User: A tryptophan lies on a strand at the edge of this site. What surrounds it, and which protein is it on?

Model: It belongs to the target, a SnoaL-like domain-containing protein from Sphingomonas. Around it are greasy strand residues, a few acidic ones and a phenylalanine. The binder is a small helical protein of 75 residues. Everything here, structures and effects alike, is computed: each swap is judged on a predicted complex at its interface, and nothing has been measured.

Target sequence: MTASTTEGSRAFIAEAFAKWARGEGDVFSLLADDVVWHITGNDPAVSRTHRSRQALLDAAAVPLRERLAAPLKPEVKHIWADGDDVIVQWDGTAPFPDGTQYRNTYLWILTVCGSRIVEVTAFLDIPTFKAALARPRP

Starting binder sequence: MSEAYKRFIAALERIAEKLPPKQRKQAEAVLKIAKDPVIGAELENDGARALRIIAKRLPGFPEELQEIIEELDAQ

User: So the tryptophan is target Trp80. How does the starting binder meet the site?

Model: With its second and third helices, in the model. Val30, Ile54 and Arg57 of the binder lie against target Trp80, Leu43 covers target Leu107 and Phe123, and Arg49 forms a salt bridge with target Asp85. This design is the first running best.

User: Start with p.Ala50Pro, in the third helix. How would you characterise its impact on the bound state?

Model: The bound state is predicted to be strongly destabilised, so the running best stays. Ala50 rests on target Ile109. With Pro50 the model gives no reliable pose, so its new contacts can't be read. The likely reason is that proline disrupts the middle of a helix.

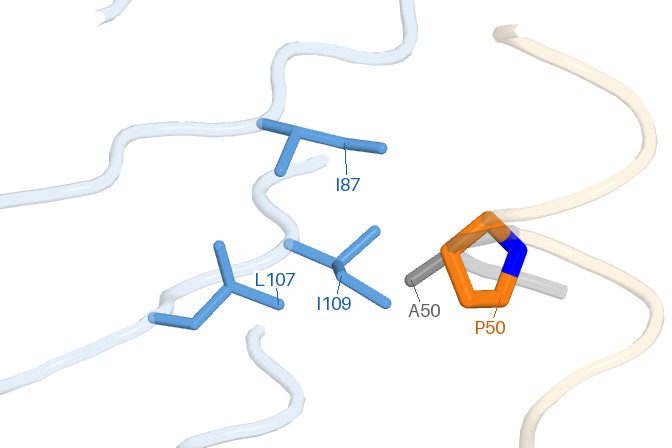
p.Ala50Pro in close-up, old side chain gray and new one orange, with target Ile87, Leu107 and Ile109 in blue. Each close-up shows one of several predicted models, with close polar atoms joined by dashes; the discussion ignores those that don't recur across predictions.

User: Next, p.Ile39Gln with p.Arg49Ser, both in the third helix. Gain, loss or no change?

Model: A predicted loss, and the pair is dropped. Ile39 packs against target Thr105 and Leu124, while Arg49 pairs with target Asp85 and hydrogen-bonds to target Thr111. The variant's pose is too uncertain to show what replaces them. The pair puts a polar group in a greasy spot and removes a positive charge facing an acid; either could plausibly hurt, and the trial can't separate them.

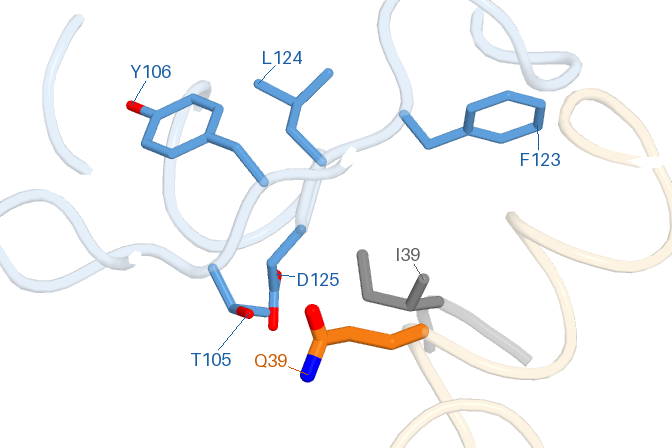
p.Ile39Gln laid onto the earlier design's pose, with target Thr105, Tyr106, Phe123, Leu124 and Asp125.

User: Suppose p.Leu43Ile and p.Arg49Phe were present. Would this binder become a poorer binder of the target?

Model: Yes, a much poorer one, by prediction; neither swap is kept. Leu43 covers target Leu107 and Phe123, and Arg49 holds target Asp85. No trustworthy pose emerges for the variant. Phenylalanine has no charge to offer Asp85, which may be part of the trouble, but the share due to Ile43 is unknown.

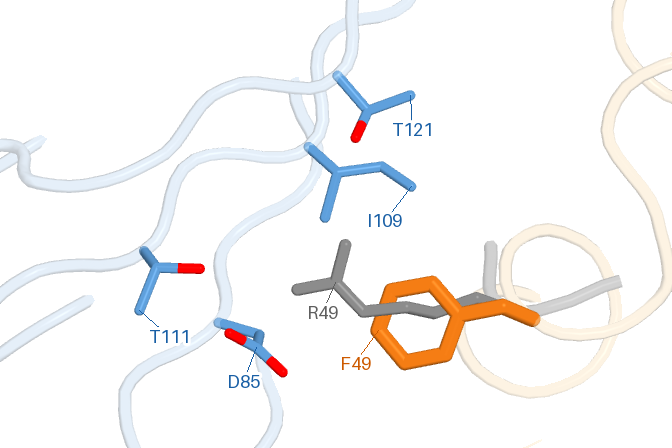
p.Arg49Phe laid onto the earlier design's pose, with target Asp85, Ile109, Thr111 and Thr121.

User: Following p.Ala29Val, in the second helix, how does the binder compare with the running best in its binding to the target?

Model: It is predicted to bind worse, so Ala29 remains. That alanine sits against target His78. The modelled position of Val29 isn't dependable, and the contacts don't explain the result: valine is only a little larger and just as greasy.

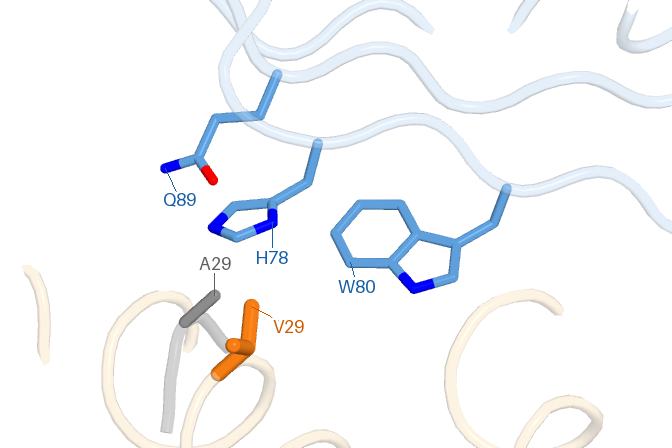
p.Ala29Val in close-up, with target His78, Trp80 and Gln89.

User: Now p.Gln26Glu in the second helix and p.Glu44Asp in the third. How would you characterise their impact on the bound state?

Model: The bound state is predicted to be stabilised, and both swaps carry forward into a new running best. Gln26 hardly meets target Trp80, whereas Glu26 hydrogen-bonds to it. Residue 44 has no steady target contact before or after. Arg49 also gains packing on target Ile109. The new hydrogen bond is a plausible contributor, though the pair was not split.

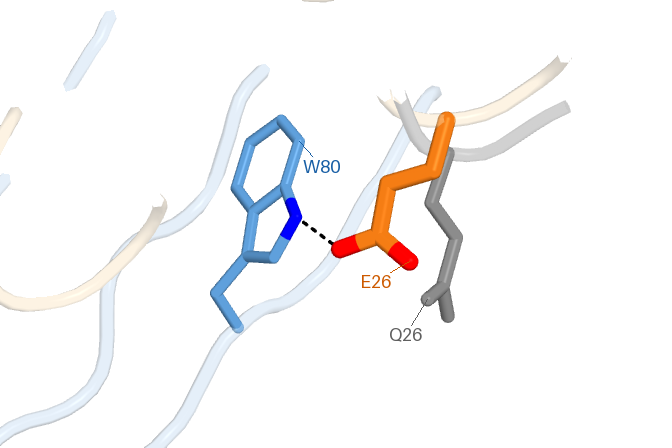
p.Gln26Glu in close-up, with target Trp80.

User: On that new background, p.Glu42Asn and p.Ala50Tyr, both in the third helix. Gain, loss or no change?

Model: Loss, the predictions say, and the running best is unchanged. Glu42 packs on target Phe123 and hydrogen-bonds to target Thr40 and to the backbone of target Leu124; Asn42 keeps only the packing. Tyr50 touches target Ile87, Leu107 and Ile109, where Ala50 reached only Ile109, but binder Ile54 loses Ile87. The missing hydrogen bonds may outweigh the added packing, though the two swaps came together.

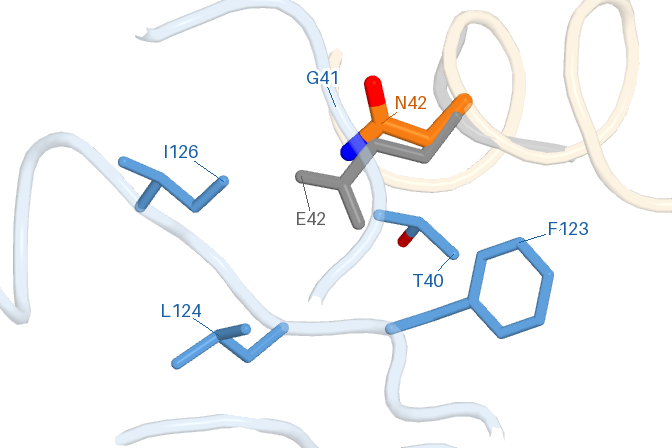
p.Glu42Asn in close-up, with target Thr40, Gly41, Phe123, Leu124 and Ile126.

User: Suppose p.Ile33Asn were present, in the second helix. Would this binder become a poorer binder of the target?

Model: Yes, much poorer in the prediction, and Ile33 stays. It lies against target Gln89 and Leu107. Asn33 yields no pose worth reading. This swap stands alone, so the loss is its own, probably because a polar side chain is a poor match for greasy Leu107.

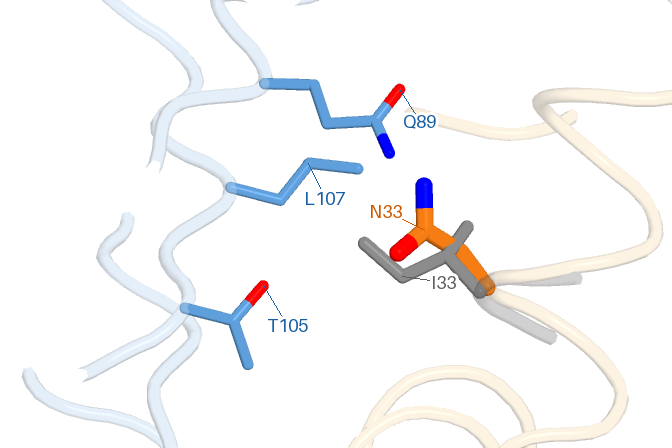
p.Ile33Asn in close-up, with target Gln89, Thr105 and Leu107.

User: Following p.Val38Lys and p.Arg57Glu, in the third helix, how does the binder compare with the running best in its binding to the target?

Model: It is expected to bind far worse, so both are rejected. Val38 packs against target Asp125 and Arg57 against target Trp80. The model can't place the new side chains with confidence. Simple charge doesn't explain the result, since a lysine near Asp125 might even look favourable. The cause stays open, as does each swap's share.

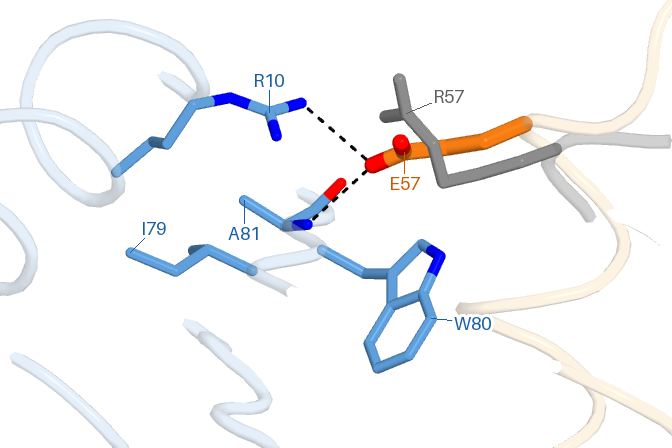
p.Arg57Glu in close-up, with target Arg10, Ile79, Trp80 and Ala81.

User: Back to position 33, with p.Ile33Gln. How would you characterise its impact on the bound state?

Model: Strongly destabilised, according to the prediction; isoleucine is retained. It again gives up the packing on target Gln89 and Leu107, with no dependable pose in return. Glutamine is longer than asparagine but still polar, so polarity looks a likelier problem here than length.

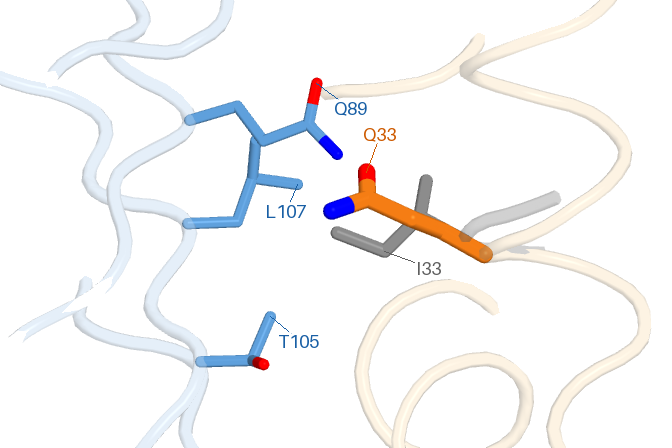
p.Ile33Gln laid onto the earlier design's pose, with target Gln89, Thr105 and Leu107.

User: What about p.Glu26Phe, which replaces the glutamate carried forward earlier? Gain, loss or no change?

Model: A large predicted loss, so Glu26 stays. Its hydrogen bond to target Trp80 gives way to packing of Phe26 on the same tryptophan, and binder Ile54 no longer touches Trp80. Perhaps the bulky ring displaces Ile54; ring against ring, in any case, doesn't make up the difference.

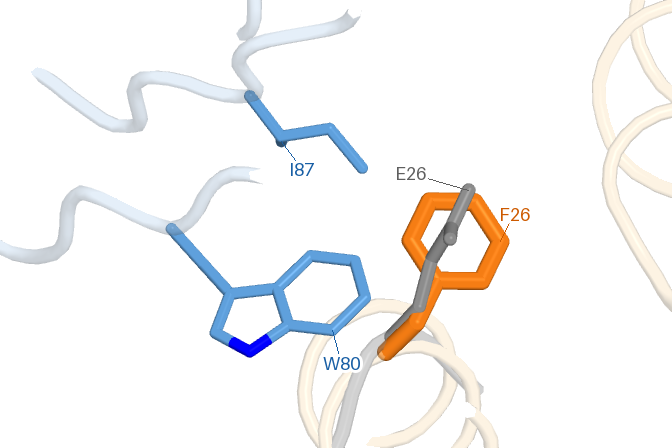
p.Glu26Phe, with the old binder laid onto the new pose, and target Trp80 and Ile87.

User: Suppose p.Ile54Met were present, in the third helix. Would this binder become a poorer binder of the target?

Model: No, a much better one, as predicted, and Met54 joins the running best. Ile54 packs on target Trp80 and Ile87; Met54 keeps Trp80 and lets Ile87 go. The contact list therefore doesn't account for the gain. One possibility is that methionine's longer, more flexible side chain suits the broad tryptophan surface better.

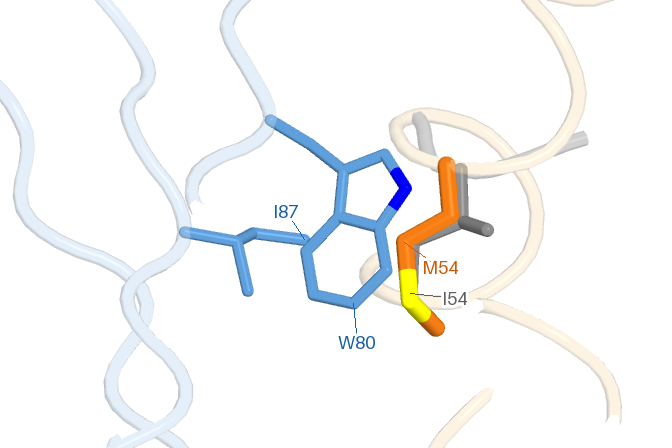
p.Ile54Met in close-up, with target Trp80 and Ile87.

User: Its neighbour next: p.Ile53Asp. How does the binder then compare with the running best in its binding to the target?

Model: Far worse, by prediction, and Ile53 is kept. It packs on target Asp85 and Ile87. The pose with Asp53 is unreliable, but the chemistry offers a likely reason: a negative charge arrives beside acidic Asp85 and greasy Ile87.

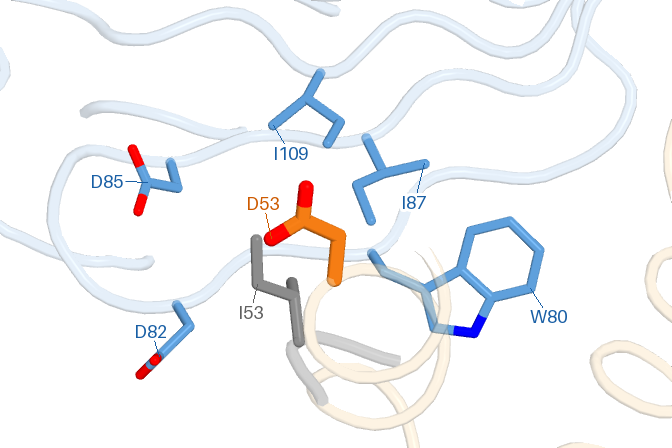
p.Ile53Asp laid onto the earlier design's pose, with target Trp80, Asp82, Asp85, Ile87 and Ile109.

User: Then p.Ala29Thr in the second helix with p.Arg57Ala in the third. How would you characterise their impact on the bound state?

Model: Essentially unaltered in the prediction, so the running best stands and neither swap is carried forward. Thr29 keeps target His78 and adds Trp80. Arg57 sits near target Arg10, a like charge, while Ala57 only grazes Trp80. Elsewhere, binder Ile33 gains Trp80, Glu42 gains a hydrogen bond to Thr40, and Ala50 gains Phe123. Losing an arginine that faces another arginine may cost little, but the additions bring no clear benefit.

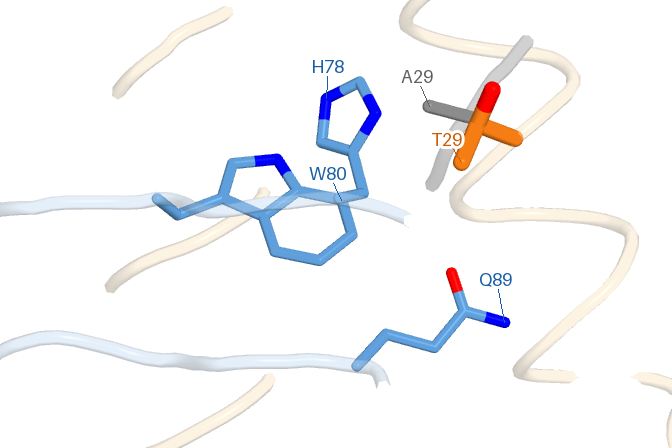
p.Ala29Thr in close-up, with target His78, Trp80 and Gln89.

User: And p.Glu42His with p.Arg49Ser, both in the third helix? Gain, loss or no change?

Model: Loss, as modelled, and the pair is set aside. His42 still packs on target Phe123 and hydrogen-bonds to target Thr40 and the backbone of Leu124. Ser49, however, loses the salt bridge to target Asp85 and the hydrogen bond to Thr111, keeping only a faint touch on Ile109. Binder Val38 gains Thr105 while Ile39 loses Leu124. The lost charge pair is the likelier culprit, though His42 isn't cleared.

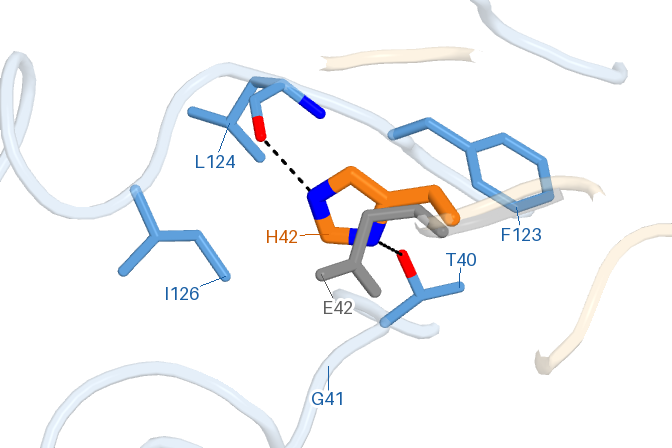
p.Glu42His in close-up, with target Thr40, Gly41, Phe123, Leu124 and Ile126.

User: Suppose p.Leu43Phe and p.Ile53Asn were present, again in the third helix. Would this binder become a poorer binder of the target?

Model: Yes, far poorer on the predictions, and both originals remain. Leu43 packs on target Leu107 and Phe123, Ile53 on target Asp85 and Ile87. The variant has no firm pose. Asn53 would set a polar group against Ile87, a plausible part of the loss; what Phe43 adds can't be told.

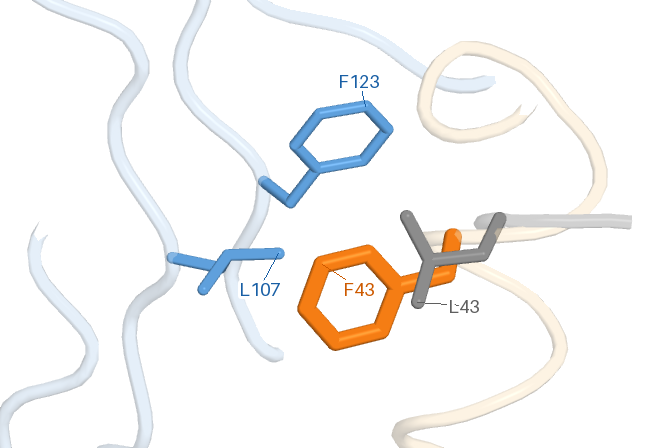
p.Leu43Phe laid onto the earlier design's pose, with target Leu107 and Phe123.

User: Following p.Glu26Gln and p.Val30Gln, in the second helix, how does the binder compare with the running best in its binding to the target?

Model: It is predicted to bind much worse, so neither is adopted. In the current model Glu26 hydrogen-bonds to target His78; Gln26 has no steady target contact. Gln30 still packs on target Trp80, as Val30 does. The lost hydrogen bond and the more polar residue at 30 may both matter, and the trial doesn't apportion them.

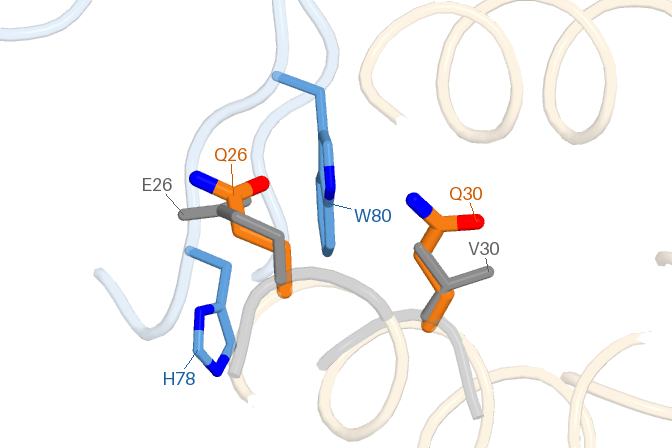
p.Val30Gln and p.Glu26Gln in close-up, with target His78 and Trp80.

User: Away from the interface, p.Ile15Phe in the first helix and p.Ile69Leu in the fourth. How would you characterise their impact on the bound state?

Model: The bound state is predicted to be destabilised, and the running best holds. Neither position steadily touches the target before or after, and binder Glu42 even gains a hydrogen bond to target Thr40. The contacts don't explain the loss. A disturbance in how the binder's own helices pack is possible, but not shown.

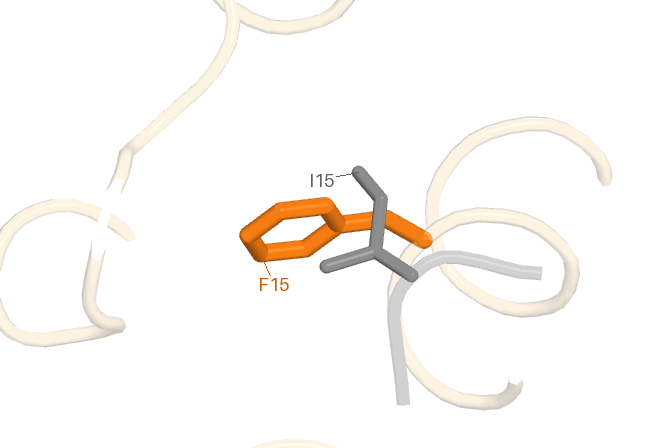
p.Ile15Phe in close-up, with no target residue near enough to be drawn.

User: And p.Leu43Val with p.Arg49Asn, in the third helix? Gain, loss or no change?

Model: Loss, again as a prediction, and neither swap is taken up. Val43 keeps target Phe123 but drops Leu107. Asn49 gives up the salt bridge to target Asp85 and the hydrogen bond to Thr111, and scarcely meets Ile109. Binder Ile33 gains Trp80 and Glu42 gains a hydrogen bond to Thr40, without rescuing the design. A smaller greasy side chain and a missing charge both fit the loss.

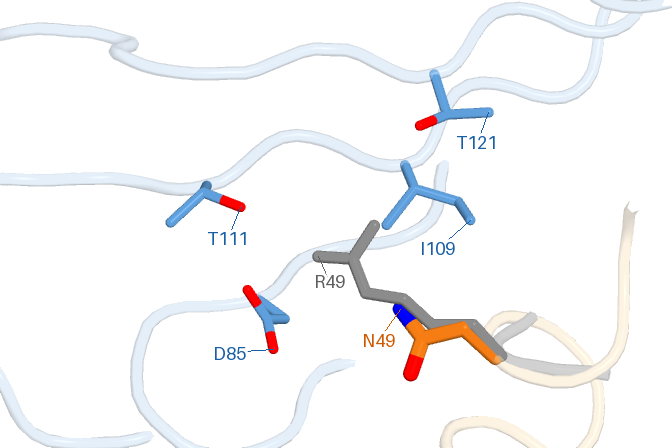
p.Arg49Asn in close-up, with target Asp85, Ile109, Thr111 and Thr121.

User: Which design is the overall best, then?

Model: The one carrying p.Gln26Glu, p.Glu44Asp and p.Ile54Met, predicted to be far better than the start.

Final binder sequence: MSEAYKRFIAALERIAEKLPPKQRKEAEAVLKIAKDPVIGAELDNDGARALRIMAKRLPGFPEELQEIIEELDAQ

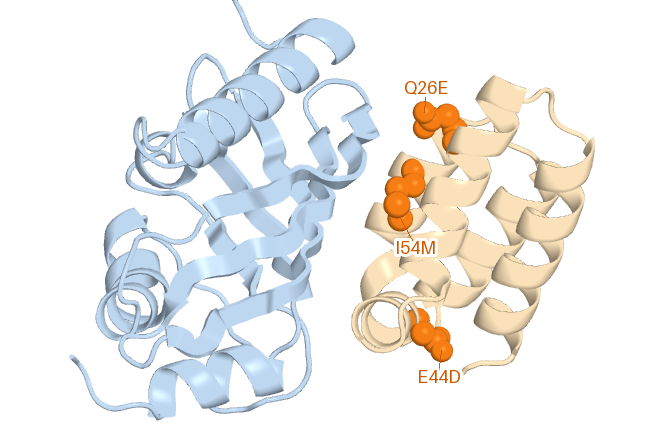
The whole final complex, target pale blue and binder pale orange, with the side chains that differ from the start as orange spheres.

User: What does this target want from a binder?

Model: The predictions favor greasy side chains in the middle of the interface. Ile33 has the firmest case, since two polar replacements each fail alone against target Gln89 and Leu107. Ile53, beside target Asp85 and Ile87, should stay greasy and above all not become acidic. At 54, facing target Trp80, methionine beats isoleucine in a direct comparison.

Leucine at 43 and isoleucine at 39 look worth keeping against the patch around target Leu107, Phe123 and Leu124, but their replacements were always tried with a partner. The same doubt covers Arg49: every trial that removes it loses, which fits a need for positive charge opposite target Asp85, yet none tests it alone.

Near target His78 and Trp80, glutamate at 26 is favored over phenylalanine; its advantage over glutamine rests on paired swaps. Position 29 is best kept small: valine loses, while threonine is tolerated alongside Ala57. Glu42, with its reach to target Phe123, Thr40 and Leu124, is a sensible residue to leave alone, though not proven essential.

What to avoid is proline at 50, within the third helix, and polar groups pressed against the greasy strands. Nor is a longer list of contacts a promise of better binding: Tyr50 arrives with more of them in a losing pair, and Met54 wins with fewer.